Side-chain changes in a nanobody designed against a bacterial SDR family oxidoreductase

Target, an SDR family oxidoreductase: MCTYVHSGPSSEENGCDSGRDYRLTKGLATELAEYGVRVNAVAPGIIETPLTAPITGNPEWNRAYAERTALGRWAHADEMAGPIVFLASDASSYLTATVIHVDAGWTAIDGRYRPPVA

Starting nanobody, numbered sequentially along the chain: QVQLVESGGGSVQAGGSLRLSCAASGSLSSLHWLAWFRQAPGKGREGVAVIHNGPLLFDAVKGRFTISQDNAKNTLYLQMNSLKPEDTAMYYCAADDSPELHLYHVGGGGYDYWGQGTQVTVSS

Predicted structure:
Amino acid sequence: MCTYVHSGPSSEENGCDSGRDYRLTKGLATELAEYGVRVNAVAPGIIETPLTAPITGNPEWNRAYAERTALGRWAHADEMAGPIVFLASDASSYLTATVIHVDAGWTAIDGRYRPPVA
Amino acid sequence: QVQLVESGGGSVQAGGSLRLSCAASGSLSSLHWLAWFRQAPGKGREGVAVIHNGPLLFDAVKGRFTISQDNAKNTLYLQMNSLKPEDTAMYYCAADDSPELHLYHVGGGGYDYWGQGTQVTVSS
């Protein structure tokens, strides 16, 4: 089974609008489904990389970004491997057109749901 | 509708100092992201320093450059000490009014306001 896993926001611009990535993923998945190809995406949060080293090397900035996540920390780059392998494998055979947020809760805190209380 | 105008660039010998200024046409205090970027000929644009609730200096300039703002004068500054030939570049001031933390702003993405740039040339 052929599958595509992409990380649109992580290529050069961390924190991409997940709504746009979702539409791109849905379009490709729909278009390629007739060929037996699944298309899914990983939307990473904050990851320790050479690109983010200026932030992680500053204690105050490092803490500010880490505290924005629910897990309270940056990801190591190898923490993306599991989700990518899962999406590339038969374990995810019924998944297509989805975006998996691997972001320590970044988007959940930013868009927090609060139901009305009587 | 903020206009940014850089000044203070020029030629200097290695070891020298320069202070760049970026004058804003509107209130600097309402701009939550303030930054300096630079681009050497034939290279991509790279970060120099950013302010968002505090300064961030990139590794290449840490210890030598200081970013600051004077809200009374609506001016962003870059004090550049111990200049090296590899600091030779066009320096751009940038700003954005989003209050949110965004990683792409550190890399130069998503800034709404840019200056035209000022050239800094450091001879050996």
């Amino acid at each position: 089974m052929c599958t595509y896993v992409h990380s649109g926001p992580s290529s050069e611009e961390n924190g991409c609008d997940s709504g746009r990535d979702y539409r791109l993923t849905k379009g490709l998945a729909t278009e390629l489904a007739e060929y037996g190809v699944r298309v899914n995406a990983v939307a990473p949060g904050i990851i320790e990389t050479p690109l983010t080293a200026p932030i992680t090397g500053n204690p105050e900035w490092n803490r500010a970004y880490a505290e924005r996540t629910a897990l309270g920390r940056w990801a190591h780059a190898d923490e993306m491997a599991g989700p990518i392998v899962f999406l590339a494998s038969d374990a995810s055979s019924y998944l297509t057109a989805t975006v998996i947020h691997v972001d320590a809760g970044w988007t959940a805190i930013d868009g927090r749901y609060r139901p009305p209380v009587a | 509708q903020v206009q940014l105008v850089e000044s203070g660039g020029g030629s200097v010998q290695a070891g020298g100092s320069l202070r760049l200024s970026c004058a804003a046409s509107g209130s600097l205090s309402s701009l939550h992201w303030l930054a300096w970027f630079r681009q050497a000929p034939g290279k991509g644009r790279e970060g120099v320093a950013v302010i968002h609730n505090g300064p961030l200096l990139f590794d290449a300039v840490k210890g030598r450059f200081t970013i600051s703002q004077d809200n009374a004068k609506n001016t962003l500054y870059l004090q550049m000490n111990s200049l090296k030939p590899e600091d030779t570049a066009m320096y751009y001031c940038a700003a954005d009014d989003s209050p949110e933390l965004h990683l792409y702003h550190v890399g130069g993405g998503g800034y709404d306001y840019w200056g035209q740039g000022t050239q800094v040339t450091v001879s050996s």

All structures and binding outcomes here are computed predictions, with no experimental measurement behind them.

1. The first mutant has serine in place of Leu101, in the binder's CDR3. By the model's reckoning, it is a weaker binder than the starting design, which remains the current lead. Neither sequence is placed reliably on the target, so contacts cannot explain the difference. Chemically, the change trades a sizeable nonpolar side chain for a small polar one.

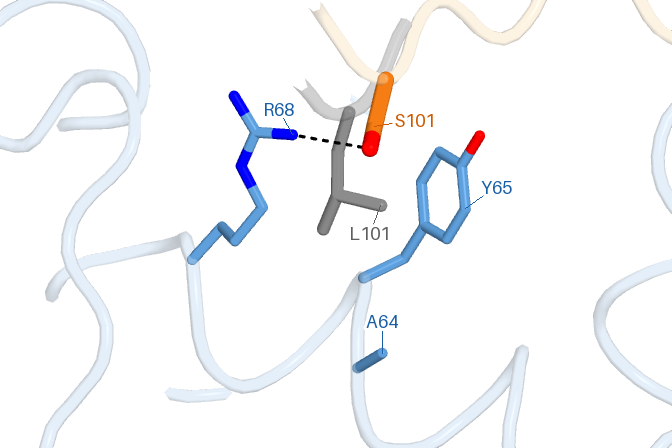
Serine in place of binder Leu101, with the old side chain in gray, the new one in orange and target residues Ala64, Tyr65 and Arg68 in blue. These views use one predicted model apiece and draw its polar contacts as dashes; only those that persist from model to model count as bonds in the text.

2. The mutant with aspartate in place of the binder's Leu101 is predicted to have lower affinity than the current lead, and is dropped. Its position on the target is again uncertain. Aspartate is branched like leucine but carries a charge that is costly to bury. Together with the serine result, this suggests that the position benefits from nonpolar bulk.

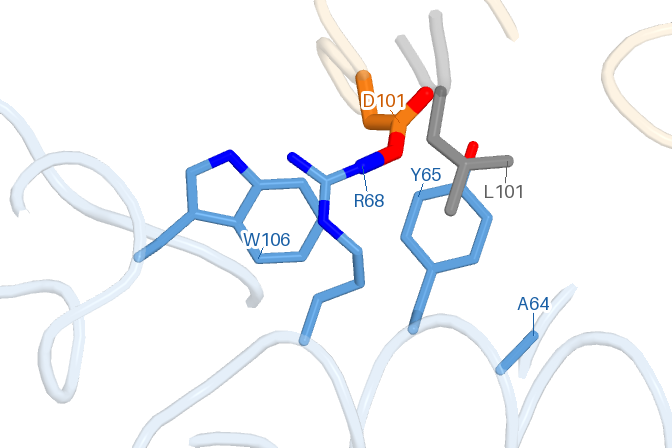
Aspartate in place of binder Leu101, shown with target Ala64, Tyr65, Arg68 and Trp106.

3. With serine in place of Pro55, in the binder's CDR2, the computed result looks about even, and the current lead stays. Removing the proline ring should loosen the backbone, but with neither design docked convincingly, the tie says little about what this position does in a complex.

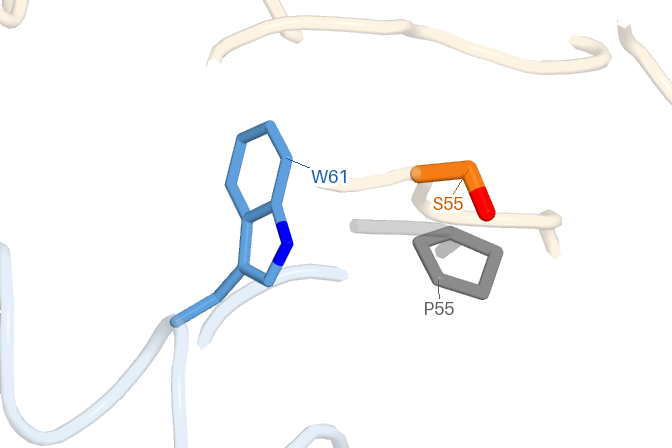
Serine in place of binder Pro55, shown with target Trp61.

4. The model says that leucine in place of Phe58, also in the binder's CDR2, weakens the interface, so phenylalanine is kept. Both side chains are hydrophobic, which hints that the size or flat face of the ring matters. There are no dependable contacts to test that idea against.

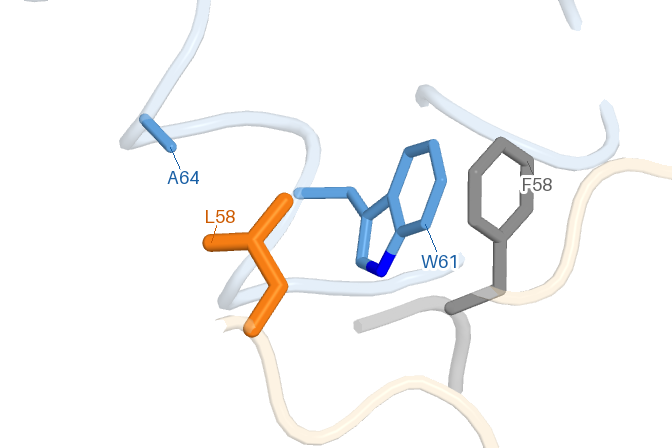
Leucine in place of binder Phe58, with the old binder laid onto the new pose and target Trp61 and Ala64 drawn.

5. The binder bearing proline in place of Leu101 is expected to hold the target less well than the current lead, and is set aside. The model still finds no trustworthy arrangement. Proline is nonpolar, but it is short and constrains the backbone. Serine, aspartate and proline all lack leucine's hydrophobic reach, a plausible common cause of their results.

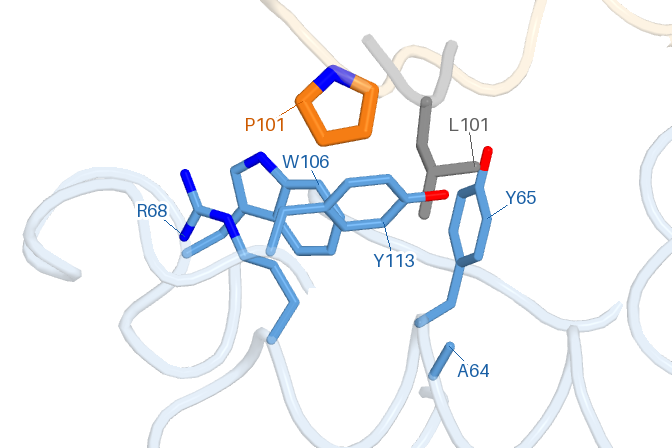
Proline in place of binder Leu101, shown with target Ala64, Tyr65, Arg68, Trp106 and Tyr113.

6. This mutant has alanine in place of Leu56 in the binder's CDR2 and isoleucine in place of Leu103 in its CDR3. Relative to the current lead, the pair is predicted to disfavor complex formation, and both leucines stay. One change removes nonpolar surface, while the other moves a branch closer to the backbone. The docking remains unresolved, and either change could be responsible.

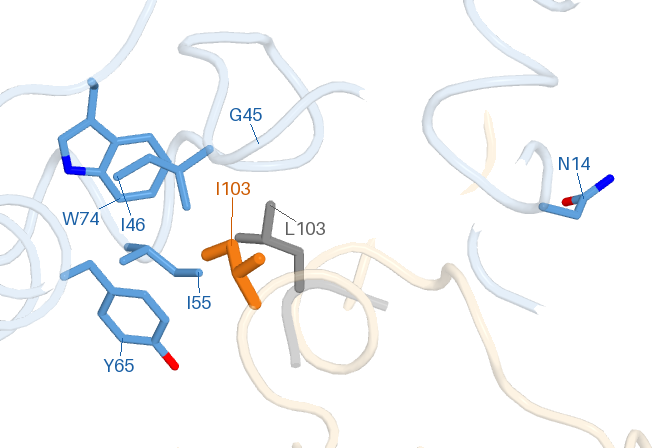
Isoleucine in place of binder Leu103, shown with target Asn14, Gly45, Ile46, Ile55, Tyr65 and Trp74.

7. With isoleucine in place of Gly54, in the binder's CDR2, the model reckons the mutant a far stronger binder, and it becomes the current lead. The nanobody now takes up a credible position on the target. Where glycine offered no side chain, Ile54 rests against the target's Glu60 and Trp61, in a helix, and Pro116 and Val117, in the loop near the C terminus. Its backbone also hydrogen-bonds to Trp61. The indole, proline and valine surfaces suit a branched hydrocarbon, and bridging the helix and loop probably anchors the binder.

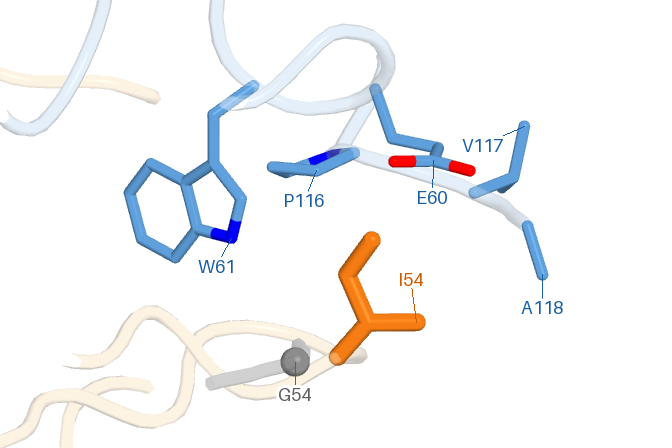
Isoleucine in place of binder Gly54, shown with target Glu60, Trp61, Pro116, Val117 and Ala118.

8. The next mutant has tyrosine in place of the binder's Phe58 and glutamine in place of Tyr104 in its CDR3. The pair is predicted to preserve affinity, and the current lead is unchanged. Tyr58 lies against the target's Pro54 just as phenylalanine does, as expected when the aromatic ring is retained. Tyr104 only grazes the target's Met1, Cys16 and Asp17, and Gln104 has no lasting contact, so there seems to be little to lose at that position.

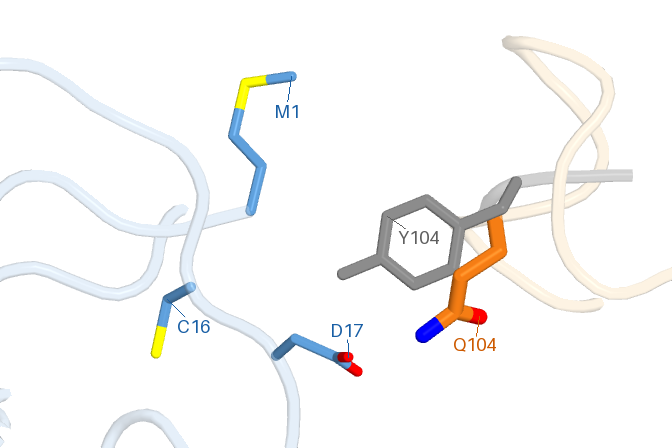
Glutamine in place of binder Tyr104, shown with target Met1, Cys16 and Asp17.

9. Checked computationally, alanine in place of the binder's Ile54 looks like a step down, and isoleucine stays. Ala54 keeps the backbone hydrogen bond to the target's Trp61 but gives up the packing against Glu60, Trp61, Pro116 and Val117. The binder's His52 also leaves the target's Pro115 and Pro116, and its Leu101 leaves Arg68. New contacts from binder Leu103 to target Ile46 and Tyr65 do not make up the difference. A methyl group is apparently too small to span the helix and loop.

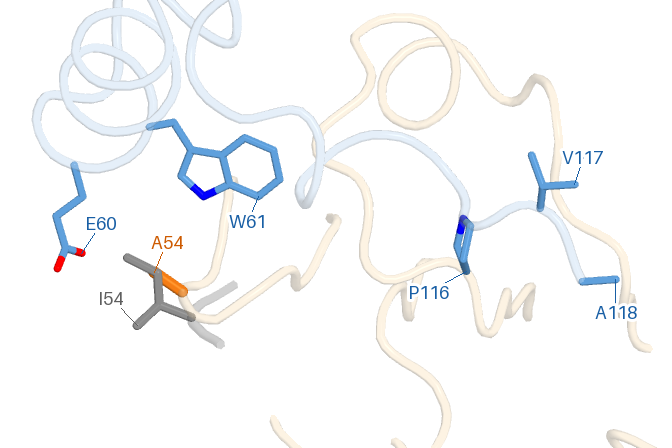
Alanine in place of binder Ile54, shown with target Glu60, Trp61, Pro116, Val117 and Ala118.

10. Here the binder has aspartate in place of Ile54 and lysine in place of Phe58. The model says the pair greatly weakens the interface, and neither change is kept. The complex no longer has a reliable geometry. In the current lead's arrangement, Asp54 would bring a negative charge into a largely nonpolar site beside the target's Glu60, while Lys58 would remove the ring that covers the target's Pro54. Both are plausible penalties, and this mutant cannot separate them.

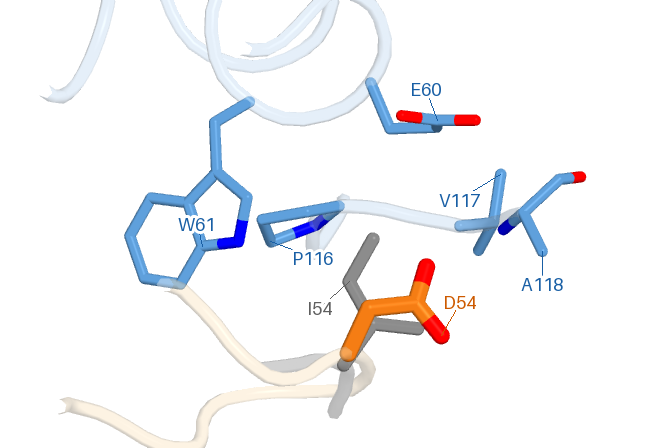
Aspartate in place of binder Ile54, with the mutant laid onto the earlier design's pose and target Glu60, Trp61, Pro116, Val117 and Ala118 drawn.

11. The binder bearing threonine in place of Pro55 is predicted to stick to the target far worse than the current lead, so proline stays. The backbone of Pro55 hydrogen-bonds to the target's Trp61, whereas the mutant cannot be placed with any assurance. Proline may hold CDR2 in a shape that presents both this bond and the neighboring Ile54. Serine was tolerated here earlier, but in a design with no settled binding mode to lose.

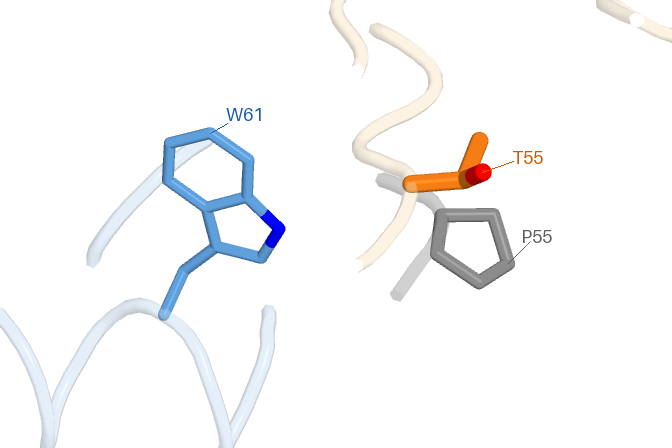
Threonine in place of binder Pro55, shown with target Trp61.

12. Relative to the current lead, serine in place of the binder's Ile54 seems in the model to disfavor complex formation, and it is not adopted. Ser54 retains the backbone hydrogen bond to the target's Trp61 and adds a side-chain hydrogen bond to the same residue. However, isoleucine's packing is gone, the binder's His52 loses the target's Pro115 and Pro116, and its Asn53 loses Pro115. As with alanine, a small side chain appears to loosen the hold on the target's loop, and the added polar bond does not compensate.

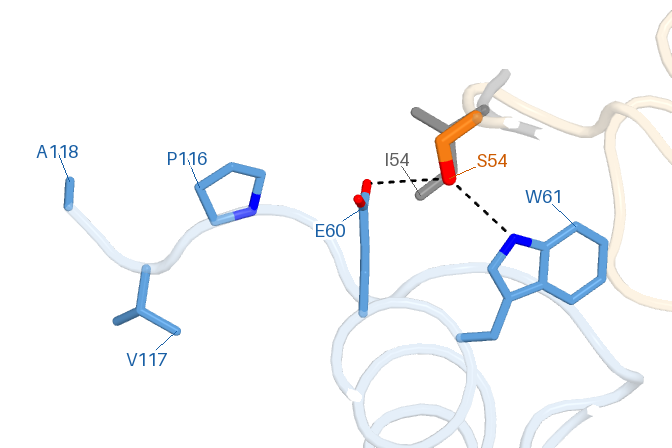
Serine in place of binder Ile54, shown with target Glu60, Trp61, Pro116, Val117 and Ala118.

13. With tryptophan in place of the binder's Pro55, the mutant is, by the model's reckoning, a much weaker binder than the current lead, and is discarded. The well-defined arrangement, with its backbone hydrogen bond from this position to the target's Trp61, gives way to an uncertain one. The large indole could cause crowding, but the much smaller threonine also fares very poorly. Loss of proline's backbone constraint is the simpler inference.

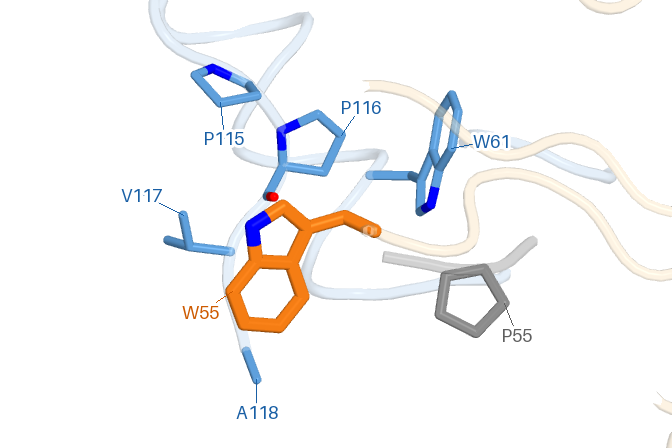
Tryptophan in place of binder Pro55, with the mutant laid onto the earlier design's pose and target Trp61, Pro115, Pro116, Val117 and Ala118 drawn.

14. The mutant with leucine in place of Gly107, in the binder's CDR3, is predicted to have higher affinity and becomes the current lead. Glycine makes no persistent contact, whereas Leu107 reaches Leu51 and Thr52 in a target helix, whose hydrocarbon groups suit it well. The binder's Leu103 also trades the target's Trp106 for Ile46, Tyr65 and Trp74, and its Leu101 loses Arg68. Part of that rearrangement occurs in the less favorable Ala54 mutant too, so leucine's own new packing is the likelier source of the gain.

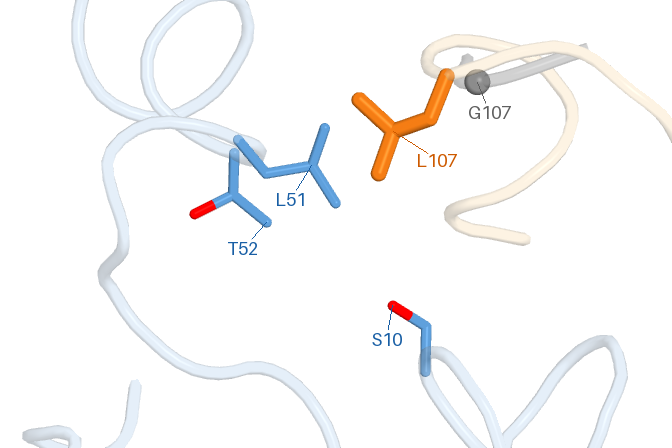
Leucine in place of binder Gly107, shown with target Ser10, Leu51 and Thr52.

15. This mutant has tryptophan in place of His52 in the binder's CDR2 and arginine in place of Tyr104 in its CDR3. In computation the pair looks like an upgrade, and both changes pass into the current lead. His52 touches the target's Trp61, Pro115 and Pro116; Trp52 keeps Pro115 and otherwise lies against Tyr113, both good partners for a broad aromatic ring. Tyr104, by now against the target's Glu13 and Asn14, gives way to an arginine that contacts Glu13 and forms a backbone hydrogen bond with it. Their opposite charges may help, although no salt bridge is seen. The binder's His32 also gains the target's Tyr113, while its Pro99 meets Arg112 and makes a main-chain hydrogen bond with Tyr113. A closer fit along this target loop could explain the gain, but neither change can be credited alone.

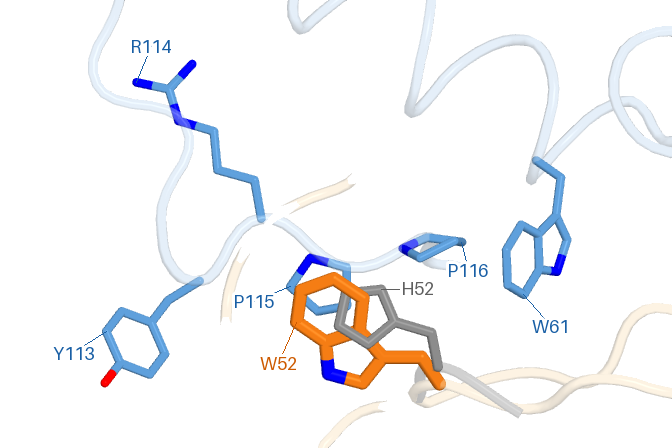
Tryptophan in place of binder His52, shown with target Trp61, Tyr113, Arg114, Pro115 and Pro116.

16. The binder now receives isoleucine in place of Phe58 and glycine in place of Glu100, in CDR3. The model says the pair severely weakens the interface, and the current lead stands. Before the changes, Phe58 covers the target's Pro54 and Glu100 lies against its Arg112; afterward, no dependable docking remains. Isoleucine lacks the aromatic face, and glycine removes an acidic side chain near a positive charge while making CDR3 more flexible. Either or both could account for the result.

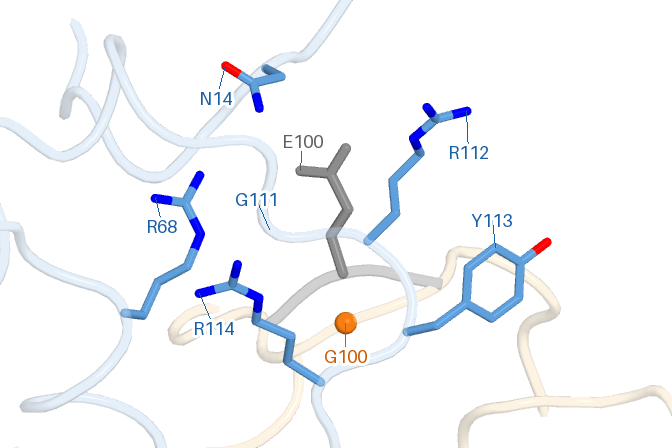
Glycine in place of binder Glu100, with the mutant laid onto the earlier design's pose and target Asn14, Arg68, Gly111, Arg112, Tyr113 and Arg114 drawn.

The best design overall is mutant 15, which differs from the start by Trp52, Ile54, Arg104 and Leu107. It is predicted to bind far better than the starting nanobody, with moderate confidence in the modelled interface.

Its sequence is: QVQLVESGGGSVQAGGSLRLSCAASGSLSSLHWLAWFRQAPGKGREGVAVIWNIPLLFDAVKGRFTISQDNAKNTLYLQMNSLKPEDTAMYYCAADDSPELHLRHVLGGGYDYWGQGTQVTVSS

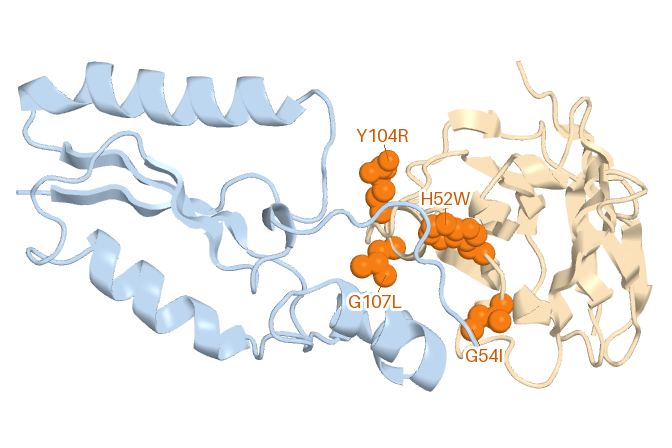
The whole final complex, with the target in pale blue, the binder in pale orange and the side chains that differ from the start as orange spheres.

Against this target, the predictions favor a binder that surrounds the target's Trp61 with nonpolar groups and also holds the loop from Arg112 to Ala118. The clearest preference is for a bulky hydrophobic side chain at binder position 54, where isoleucine bridges those two regions, with proline beside it at 55. The binder's Trp33, Val50, Leu56 and Val106 also surround Trp61, though none is tested alone. An aromatic ring, phenylalanine or apparently tyrosine, is favored at binder position 58, over the target's Pro54.

In CDR3, the predictions favor leucine at 101, against the target's Ala64, Tyr65, Trp106 and Pro116, and leucine at 107, against its Leu51, Thr52 and Pro54. The binder's Trp52 and Arg104, facing the target's Tyr113 and Glu13 respectively, are supported as a pair. Its Glu100 and Leu103 are worth keeping, although they are changed only in double mutants. The models argue against small or polar residues at binder positions 54 and 101, against replacing Pro55 once the complex is established, and against giving up the ring at 58.